Supplementary note: sequence changes at the interface between an antibody Fv and a bacterial transcriptional regulator

The target is a transcriptional regulator from Pseudomonadota, and the sequence used here may be only one domain of it. The binder is an antibody Fv, a heavy chain variable domain (HC) paired with a light chain variable domain (LC). All structures described here are models, and each change in binding is judged by computation from the modelled complex; nothing is measured at the bench. Whether any of these designs binds in reality is unknown.

Target sequence: MTTQQEFLRDAATTLNLTQKELATRMCAPWETFRKWLMPSESGSYREMPEIAWQLVSEILAHEKLKIKNLKNG
Starting design: VH: QVQLLQSGAELVRPGASVTLSCKASGYDFSQYTLHWVKQTPVRGLDWIGAFDPEYDKTASNQKVKGRAILTADKSSSTAYMELRSLTSEDSAVYYCTRPISALLEPVWGTGTTVTVSS VL: DVLMTQTPLSLPVSLGGQASISCRSSQSLSSYSARLFFEWYLQKPGQSPKLLIYKVSDRASGVPDRFSGSGSGTDFTLKISRVETEDLGVYYCFQQRPNSATFGGGTKLEIK

Residues are numbered sequentially along each chain as shown, not by an antibody numbering scheme. Binder residues always carry the prefix HC or LC; residues without a prefix belong to the target.

In the starting model, the Fv sits across the N-terminal end of the target, a helix running through E6, R9 and D10, and a second helical region containing E50, W53, Q54 and S57. The light chain covers much of the second region through CDR-L1. The backbones of LC Y32 and LC S33 hydrogen-bond to E50, the side chain of LC S33 adds another hydrogen bond to E50, and LC Y32 lies against W53, Q54 and S57. LC L36 rests on F7 and W53, LC F37 rests on T2 and W53, and LC Q96 in CDR-L3 hydrogen-bonds to T2. The heavy chain covers the first helix. HC E54 forms a salt bridge with R9, HC Y55 contacts Q5, the side chain of HC H35 hydrogen-bonds to the backbone of M1, and HC A102 and HC L103 in CDR-H3 meet L60 and T14. The site is therefore mixed: a nonpolar patch around F7 and W53, flanked by acidic residues (E6, D10, E41, E50) and one prominent base, R9.

Trial 1 combines two swaps, HC T33S in CDR-H1 and LC N99R in CDR-L3. The pair is predicted to bind far better than the starting design, and both swaps are carried forward. HC T33 only grazes M1 and E6, whereas HC S33 hydrogen-bonds to E6. LC R99, like the asparagine before it, makes only slight contact with M1. HC A102 also gains contact with T14, while HC Y32 loses its contact with D10. The new hydrogen bond to an acidic residue may contribute, but the two swaps are not tested apart, so neither can take the credit.

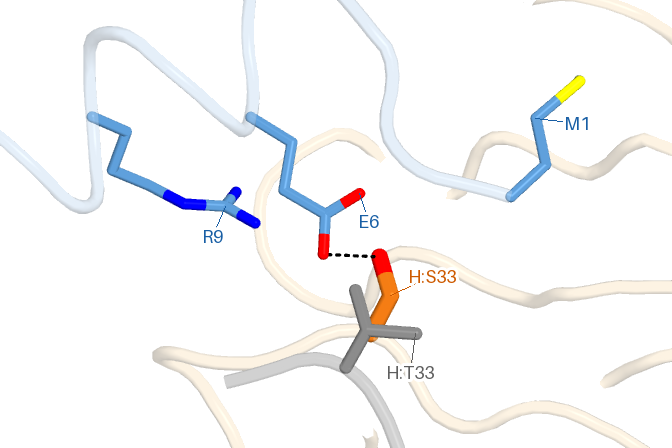
Close-up of HC T33S near target residues M1, E6 and R9, with the old side chain in gray, the new one in orange and the target's residues in blue. These views use one predicted model apiece and draw its polar contacts as dashes; the description keeps to bonds found in a majority of the models.

Trial 2 places HC Y32R and LC S31Y on the running best. This combination is expected to reduce affinity, and the running best stands. HC Y32 has only light contact with R9 and D10; HC R32 forms a salt bridge with D10. LC Y31 still contacts E50, as the serine does. The binder as a whole shifts, however. HC Y55 reaches P39, and HC S101 and HC L103 engage D10, while HC Q31 loses a hydrogen bond to T13 and HC D52 loses its salt bridge with R9. One plausible reading is that the new charge pair does not repay what the shift costs.

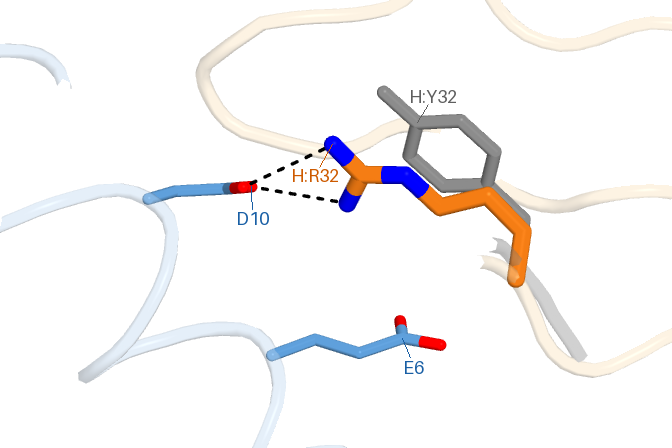
Close-up of HC Y32R near target residues E6 and D10, with the old binder laid onto the new pose.

Trial 3 tests LC S33N together with LC S100F. The double swap ranks far worse, and neither change is kept. In the running best, LC S33 hydrogen-bonds to E50 through both its backbone and its side chain and also touches W53, while LC S100 only brushes M1. With both swaps in place, the model no longer settles on a reliable arrangement, so no new contacts can be read. The bulkier asparagine may disturb the serine's close fit at E50, though the phenylalanine could equally be responsible.

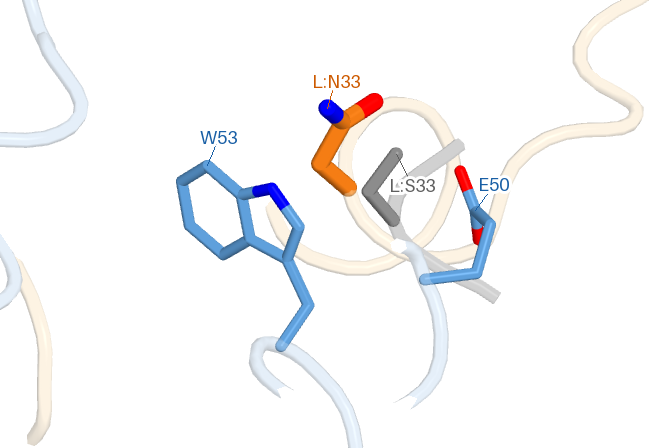
Close-up of LC S33N near target residues E50 and W53.

Trial 4 makes a single swap, LC L36D in CDR-L1. It is predicted to impair binding severely, and the running best is unchanged. LC L36 lies against F7, in the nonpolar part of the site. With aspartate there, the predicted complex loses its definition. The likely reason is polarity: a negative charge is poorly suited to a position facing an aromatic, nonpolar side chain.

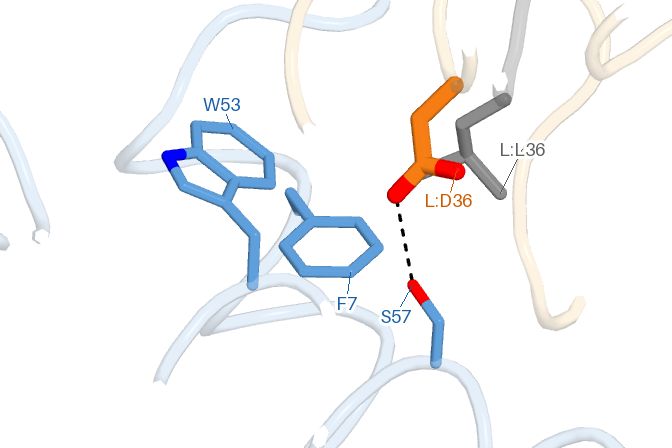
Close-up of LC L36D near target residues F7, W53 and S57.

Trial 5 returns to the same position with LC L36I. This swap, too, ranks far worse than the running best and is dropped. Isoleucine is as nonpolar as leucine and has the same number of atoms, yet the model again fails to place the binder with any certainty. Since greasiness is preserved, the shape of the side chain probably matters here: isoleucine branches closer to the backbone than leucine does.

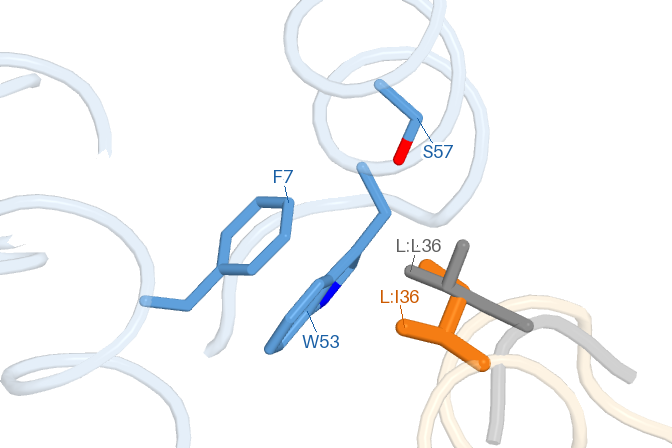
Close-up of LC L36I near target residues F7, W53 and S57.

Trial 6 puts a third residue at this position, LC L36Y. Affinity is again expected to fall by a large margin, so leucine stays. Tyrosine could in principle stack on F7, but no dependable arrangement emerges from which to read such a contact. Its larger, more polar side chain may simply not fit the space that leucine fills.

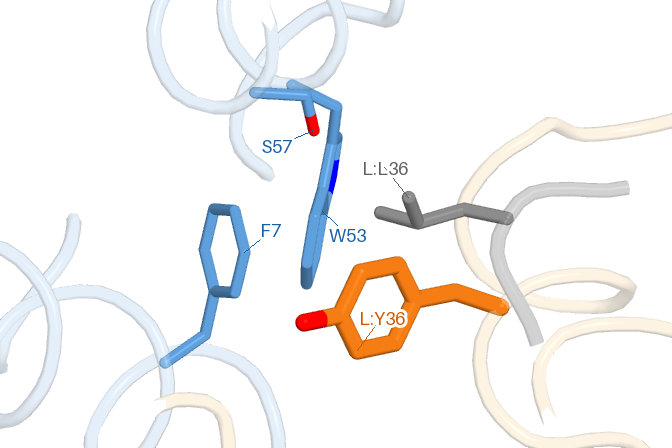
Close-up of LC L36Y near target residues F7, W53 and S57.

Trial 7 joins HC S33L with LC S31A. Together they are predicted to be strongly harmful, and the running best is retained. HC S33 hydrogen-bonds to E6, and LC S31 rests against E50; in the double variant, neither position can be assigned a trustworthy contact. Leucine cannot replace the serine's side-chain hydrogen bond to E6, which may be part of the cause, but the alanine is changed at the same time and the effects cannot be separated.

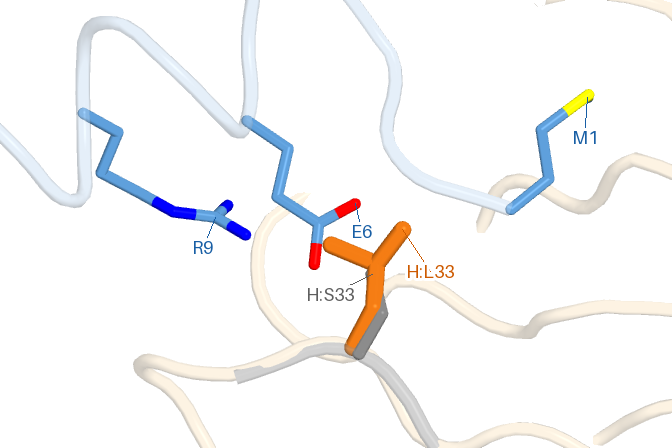
Close-up of HC S33L near target residues M1, E6 and R9, with the variant laid onto the earlier design's pose.

Trial 8 exchanges one aromatic residue for another with LC Y32W. The variant ranks worse, and tyrosine remains. The backbone hydrogen bond to E50 survives, as do the contacts with W53 and Q54, but the contact with S57 disappears, and the neighboring LC S31 no longer touches E50. Tryptophan's greater bulk may be what disturbs this otherwise well-preserved arrangement.

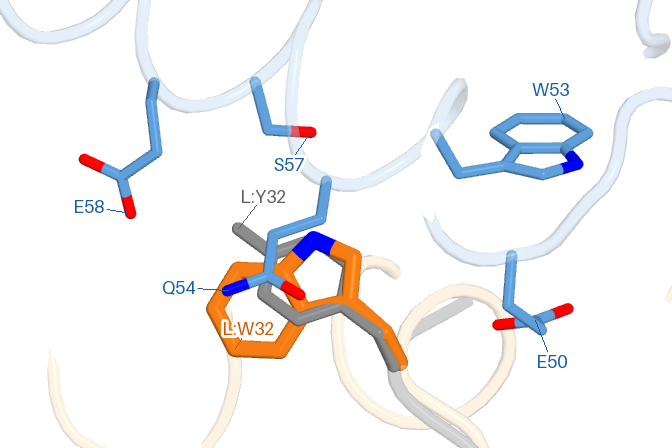
Close-up of LC Y32W near target residues E50, W53, Q54, S57 and E58.

Trial 9 changes CDR-H2 with the single swap HC E54Y. It is expected to enhance affinity, and it joins the running best. HC E54 both contacts R9 and forms a salt bridge with it; HC Y54 gives up the salt bridge but still lies against R9. At first sight this looks like a loss. An aromatic ring can, however, interact favorably with a positively charged side chain, which may make tyrosine a good partner for R9. Because this swap is made alone, the predicted gain belongs to it.

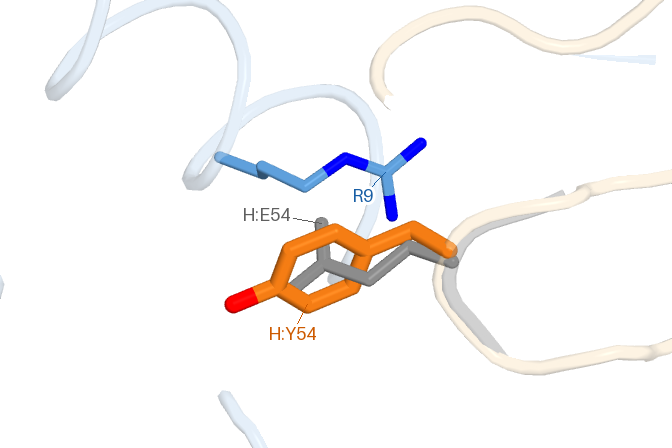
Close-up of HC E54Y near target residue R9.

Trial 10 trims a nearby CDR-H2 residue with HC T58A. The swap is predicted to be harmless, giving about the same ranking, and the running best is left as it is. Neither the threonine nor the alanine makes a steady contact with the target. A position that does not take part in the interface would be expected to tolerate a modest change of this kind.

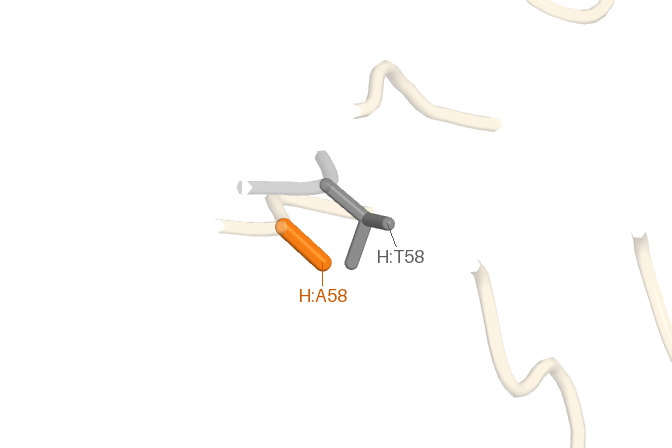
Close-up of HC T58A, with no target residue close enough to be drawn.

Trial 11 returns to CDR-L1 with LC Y32L. It is predicted to bind far worse, and tyrosine is kept again. Leucine preserves the backbone hydrogen bond to E50 and the contacts with W53 and Q54. What goes is everything the tyrosine does at S57, both packing and a hydrogen bond. In CDR-L3, LC Q96 also loses its hydrogen bond to the backbone of M1. Leucine has neither an aromatic ring nor a hydroxyl group, and this probably explains at least part of the drop.

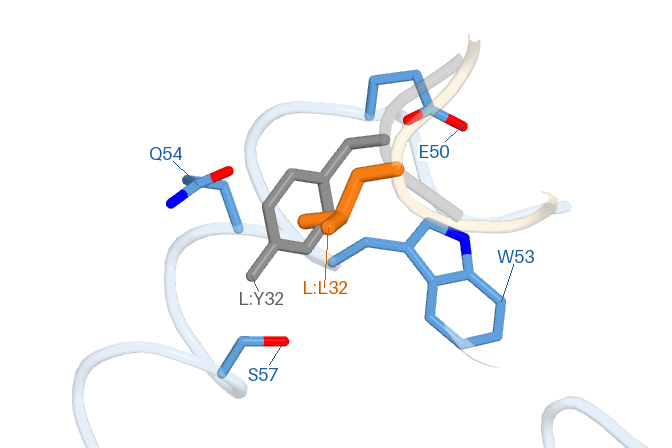
Close-up of LC Y32L near target residues E50, W53, Q54 and S57.

Trial 12 pairs LC S31K with LC F37W. The result ranks far worse, and both changes are discarded. LC S31 sits against E50, where a lysine's positive charge might seem welcome, and LC F37 contacts T2, F7 and W53. With both replaced, the model offers no arrangement firm enough to interpret. Tryptophan's extra size could upset the contacts around F7 and W53, but the lysine cannot be ruled out as the source of the damage.

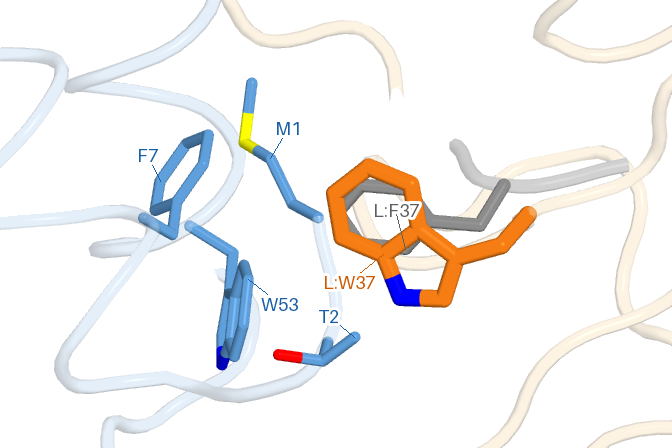
Close-up of LC F37W near target residues M1, T2, F7 and W53.

Trial 13 introduces two large aromatic residues, HC Q31W and LC S33Y. This pair is predicted to impair binding badly, so the running best holds. HC Q31 uses its backbone to hydrogen-bond to R9, and LC S33 makes its backbone and side-chain hydrogen bonds to E50 while touching W53. Neither set of contacts can be traced in the variant, whose placement is uncertain. Added bulk at two contacting positions is a reasonable suspect, though the trial cannot say which swap matters more.

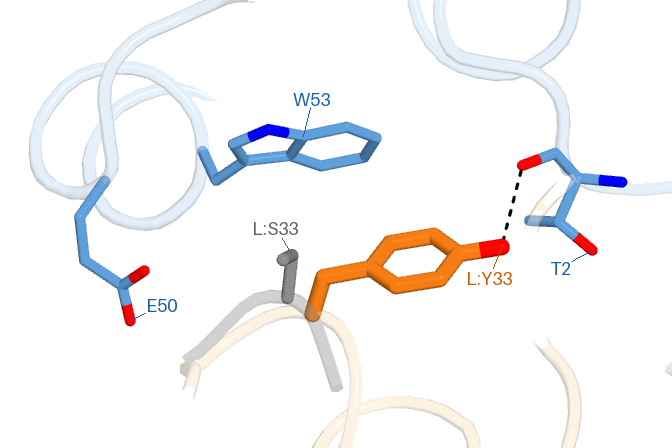
Close-up of LC S33Y near target residues T2, E50 and W53.

Trial 14 changes both chains with HC Y55T and LC Q96R. The combination is predicted to bind better, and both swaps enter the running best. HC Y55 contacts Q5 and R9, whereas HC T55 scarcely reaches R9, so the heavy chain gives up contact here. HC D52 also stops touching E6. On the light chain, the side chain of LC Q96 hydrogen-bonds to T2 and to the backbone of M1 and T2. LC R96 keeps a side-chain hydrogen bond to T2 and adds one between its own backbone and that of T2. Arginine's long, polar side chain seems able to serve this spot, but the gain belongs to the pair and cannot be divided.

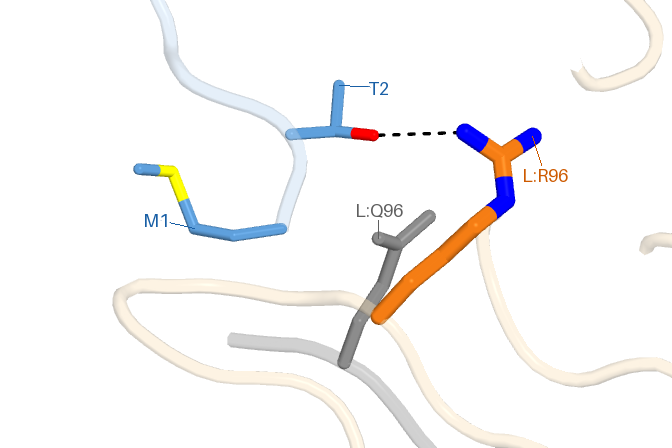
Close-up of LC Q96R near target residues M1 and T2.

Trial 15 revisits CDR-H1 with HC S33I. It ranks about level with the running best and is not adopted. The serine's side-chain hydrogen bond to E6 gives way to a backbone hydrogen bond to the same residue, and the isoleucine also lies against M1 and E6. HC Y32 now contacts E6 and D10 and hydrogen-bonds to D10. Against this, HC W47 loses its contact with M1, and HC K57 loses its salt bridge with E41. Gains and losses appear roughly to cancel.

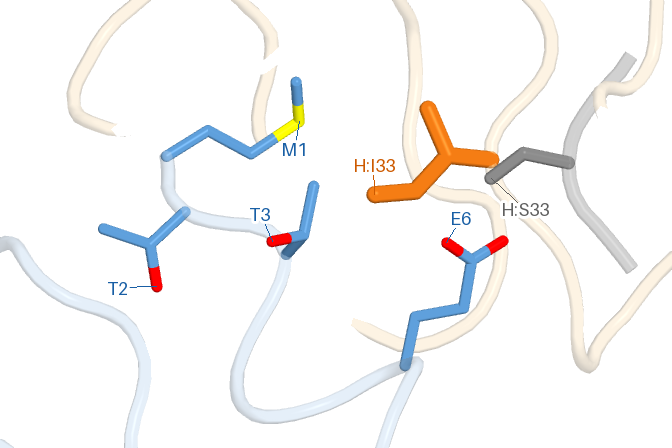
Close-up of HC S33I near target residues M1, T2, T3 and E6.

Trial 16 combines HC H35R with LC R96Y. The two together are expected to reduce affinity greatly, and neither is retained. HC H35 rests on M1, but HC R35 has no steady contact with the target. LC R96 holds T2 with backbone and side-chain hydrogen bonds; LC Y96 merely skims M1, T3 and E6. HC K57 also gives up its salt bridge with E41, and LC F37 its contact with T2. New contacts from HC D52 and HC K57 to M1, and from HC L103 to I67, do not make up the difference. The lost hydrogen bonds to T2 may weigh heavily, although the change at HC 35 is equally open to blame.

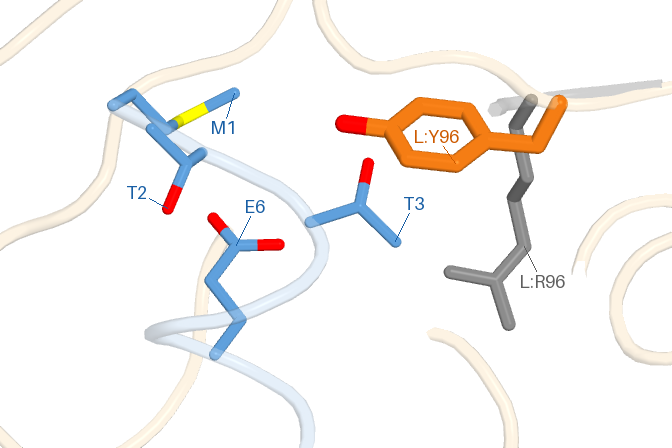
Close-up of LC R96Y near target residues M1, T2, T3 and E6.

Trial 17 brings back HC T58A, this time with HC S101F in CDR-H3. The pair is predicted to make no real difference, and the running best does not change. Position 58 again has no steady contact. HC S101 only grazes D10, while HC F101 settles against it. Elsewhere, HC W47 loses M1, LC F37 loses T2, and LC R96 loses its backbone hydrogen bond to T2, while HC D52 gains M1 and HC L103 gains I67. A nonpolar ring has little to offer an acidic residue such as D10, which may be why the added contact brings no predicted benefit.

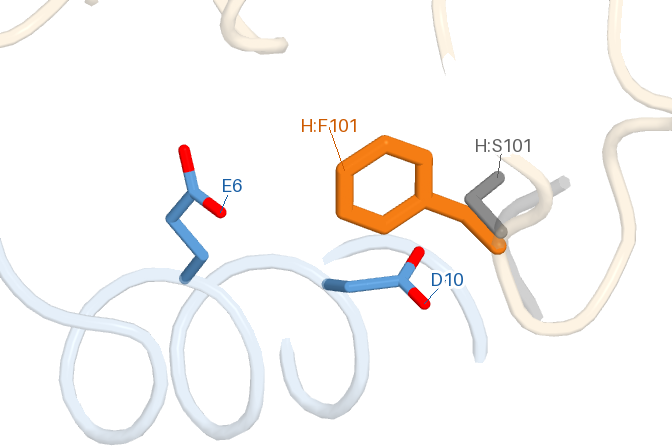
Close-up of HC S101F near target residues E6 and D10.

Trial 18 makes one small change in CDR-H3, HC A102T. It ranks worse, and alanine stays. On paper the contacts look richer: the backbone hydrogen bond to D10 and the packing on T14 and L60 persist, and the threonine side chain adds its own hydrogen bond to D10. HC S33 also gains a backbone hydrogen bond to E6. Only the contact between HC W47 and M1 is lost, and that same loss accompanies variants that rank level. The contacts therefore do not explain this result.

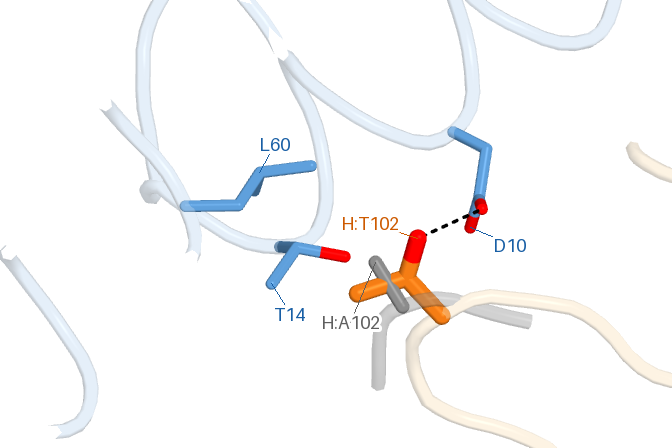
Close-up of HC A102T near target residues D10, T14 and L60.

The best design overall is the one reached in trial 14. It carries HC T33S, HC E54Y, HC Y55T, LC Q96R and LC N99R, and it is predicted to bind far better than the starting design, with a confidently modelled interface.

Final design: VH: QVQLLQSGAELVRPGASVTLSCKASGYDFSQYSLHWVKQTPVRGLDWIGAFDPYTDKTASNQKVKGRAILTADKSSSTAYMELRSLTSEDSAVYYCTRPISALLEPVWGTGTTVTVSS VL: DVLMTQTPLSLPVSLGGQASISCRSSQSLSSYSARLFFEWYLQKPGQSPKLLIYKVSDRASGVPDRFSGSGSGTDFTLKISRVETEDLGVYYCFQRRPRSATFGGGTKLEIK

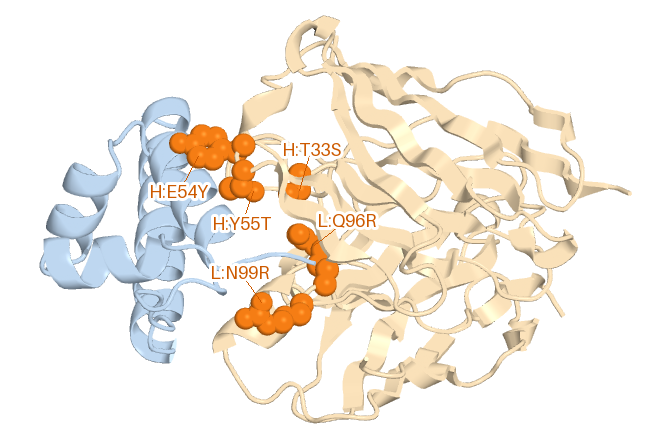
The whole final complex, with the target in pale blue, the binder in pale orange and the side chains that differ from the start shown as orange spheres.

Taken together, the predictions favor a binder that treats this site as two neighboring surfaces. Against F7 and W53, they favor a light chain with leucine at LC 36, the clearest lesson here: aspartate, isoleucine and tyrosine each fail there on their own, so the position seems to need a side chain of the right shape as well as a nonpolar one. At LC 32 they favor tyrosine, which spans W53, Q54 and S57; tryptophan is a plain step down and leucine a large one. The serines at LC 31 and LC 33, beside E50, and the phenylalanine at LC 37 are best left alone, but this advice is softer, because every change there is tested alongside another swap.

On the heavy chain, the predictions favor tyrosine at HC 54, lying against R9, over the glutamate that forms a salt bridge with it. HC D52 still pairs with R9 in the final model. Serine at HC 33 suits E6, and isoleucine does about as well, while leucine appears only in a failing pair. Alanine is preferred to threonine at HC 102, for reasons the contacts leave open. Arginine at LC 96, which hydrogen-bonds to T2, appears in a pair that improves the prediction, and its replacement by tyrosine appears in one that fails, so it looks useful without being proven so. Histidine at HC 35 is likewise worth keeping, with the same reservation. HC 58 tolerates alanine, and HC 101 appears to tolerate phenylalanine, so neither is a promising place to seek gains.

What to avoid follows from this: a charge or a misshapen side chain facing F7 and W53, loss of the tyrosine at LC 32, and extra contacts pursued for their own sake. A new salt bridge to D10 arrives with a poorer prediction in trial 2, as does a new hydrogen bond to D10 in trial 18. For this target, the predictions reward preserving the fit of the whole interface more than adding any single interaction.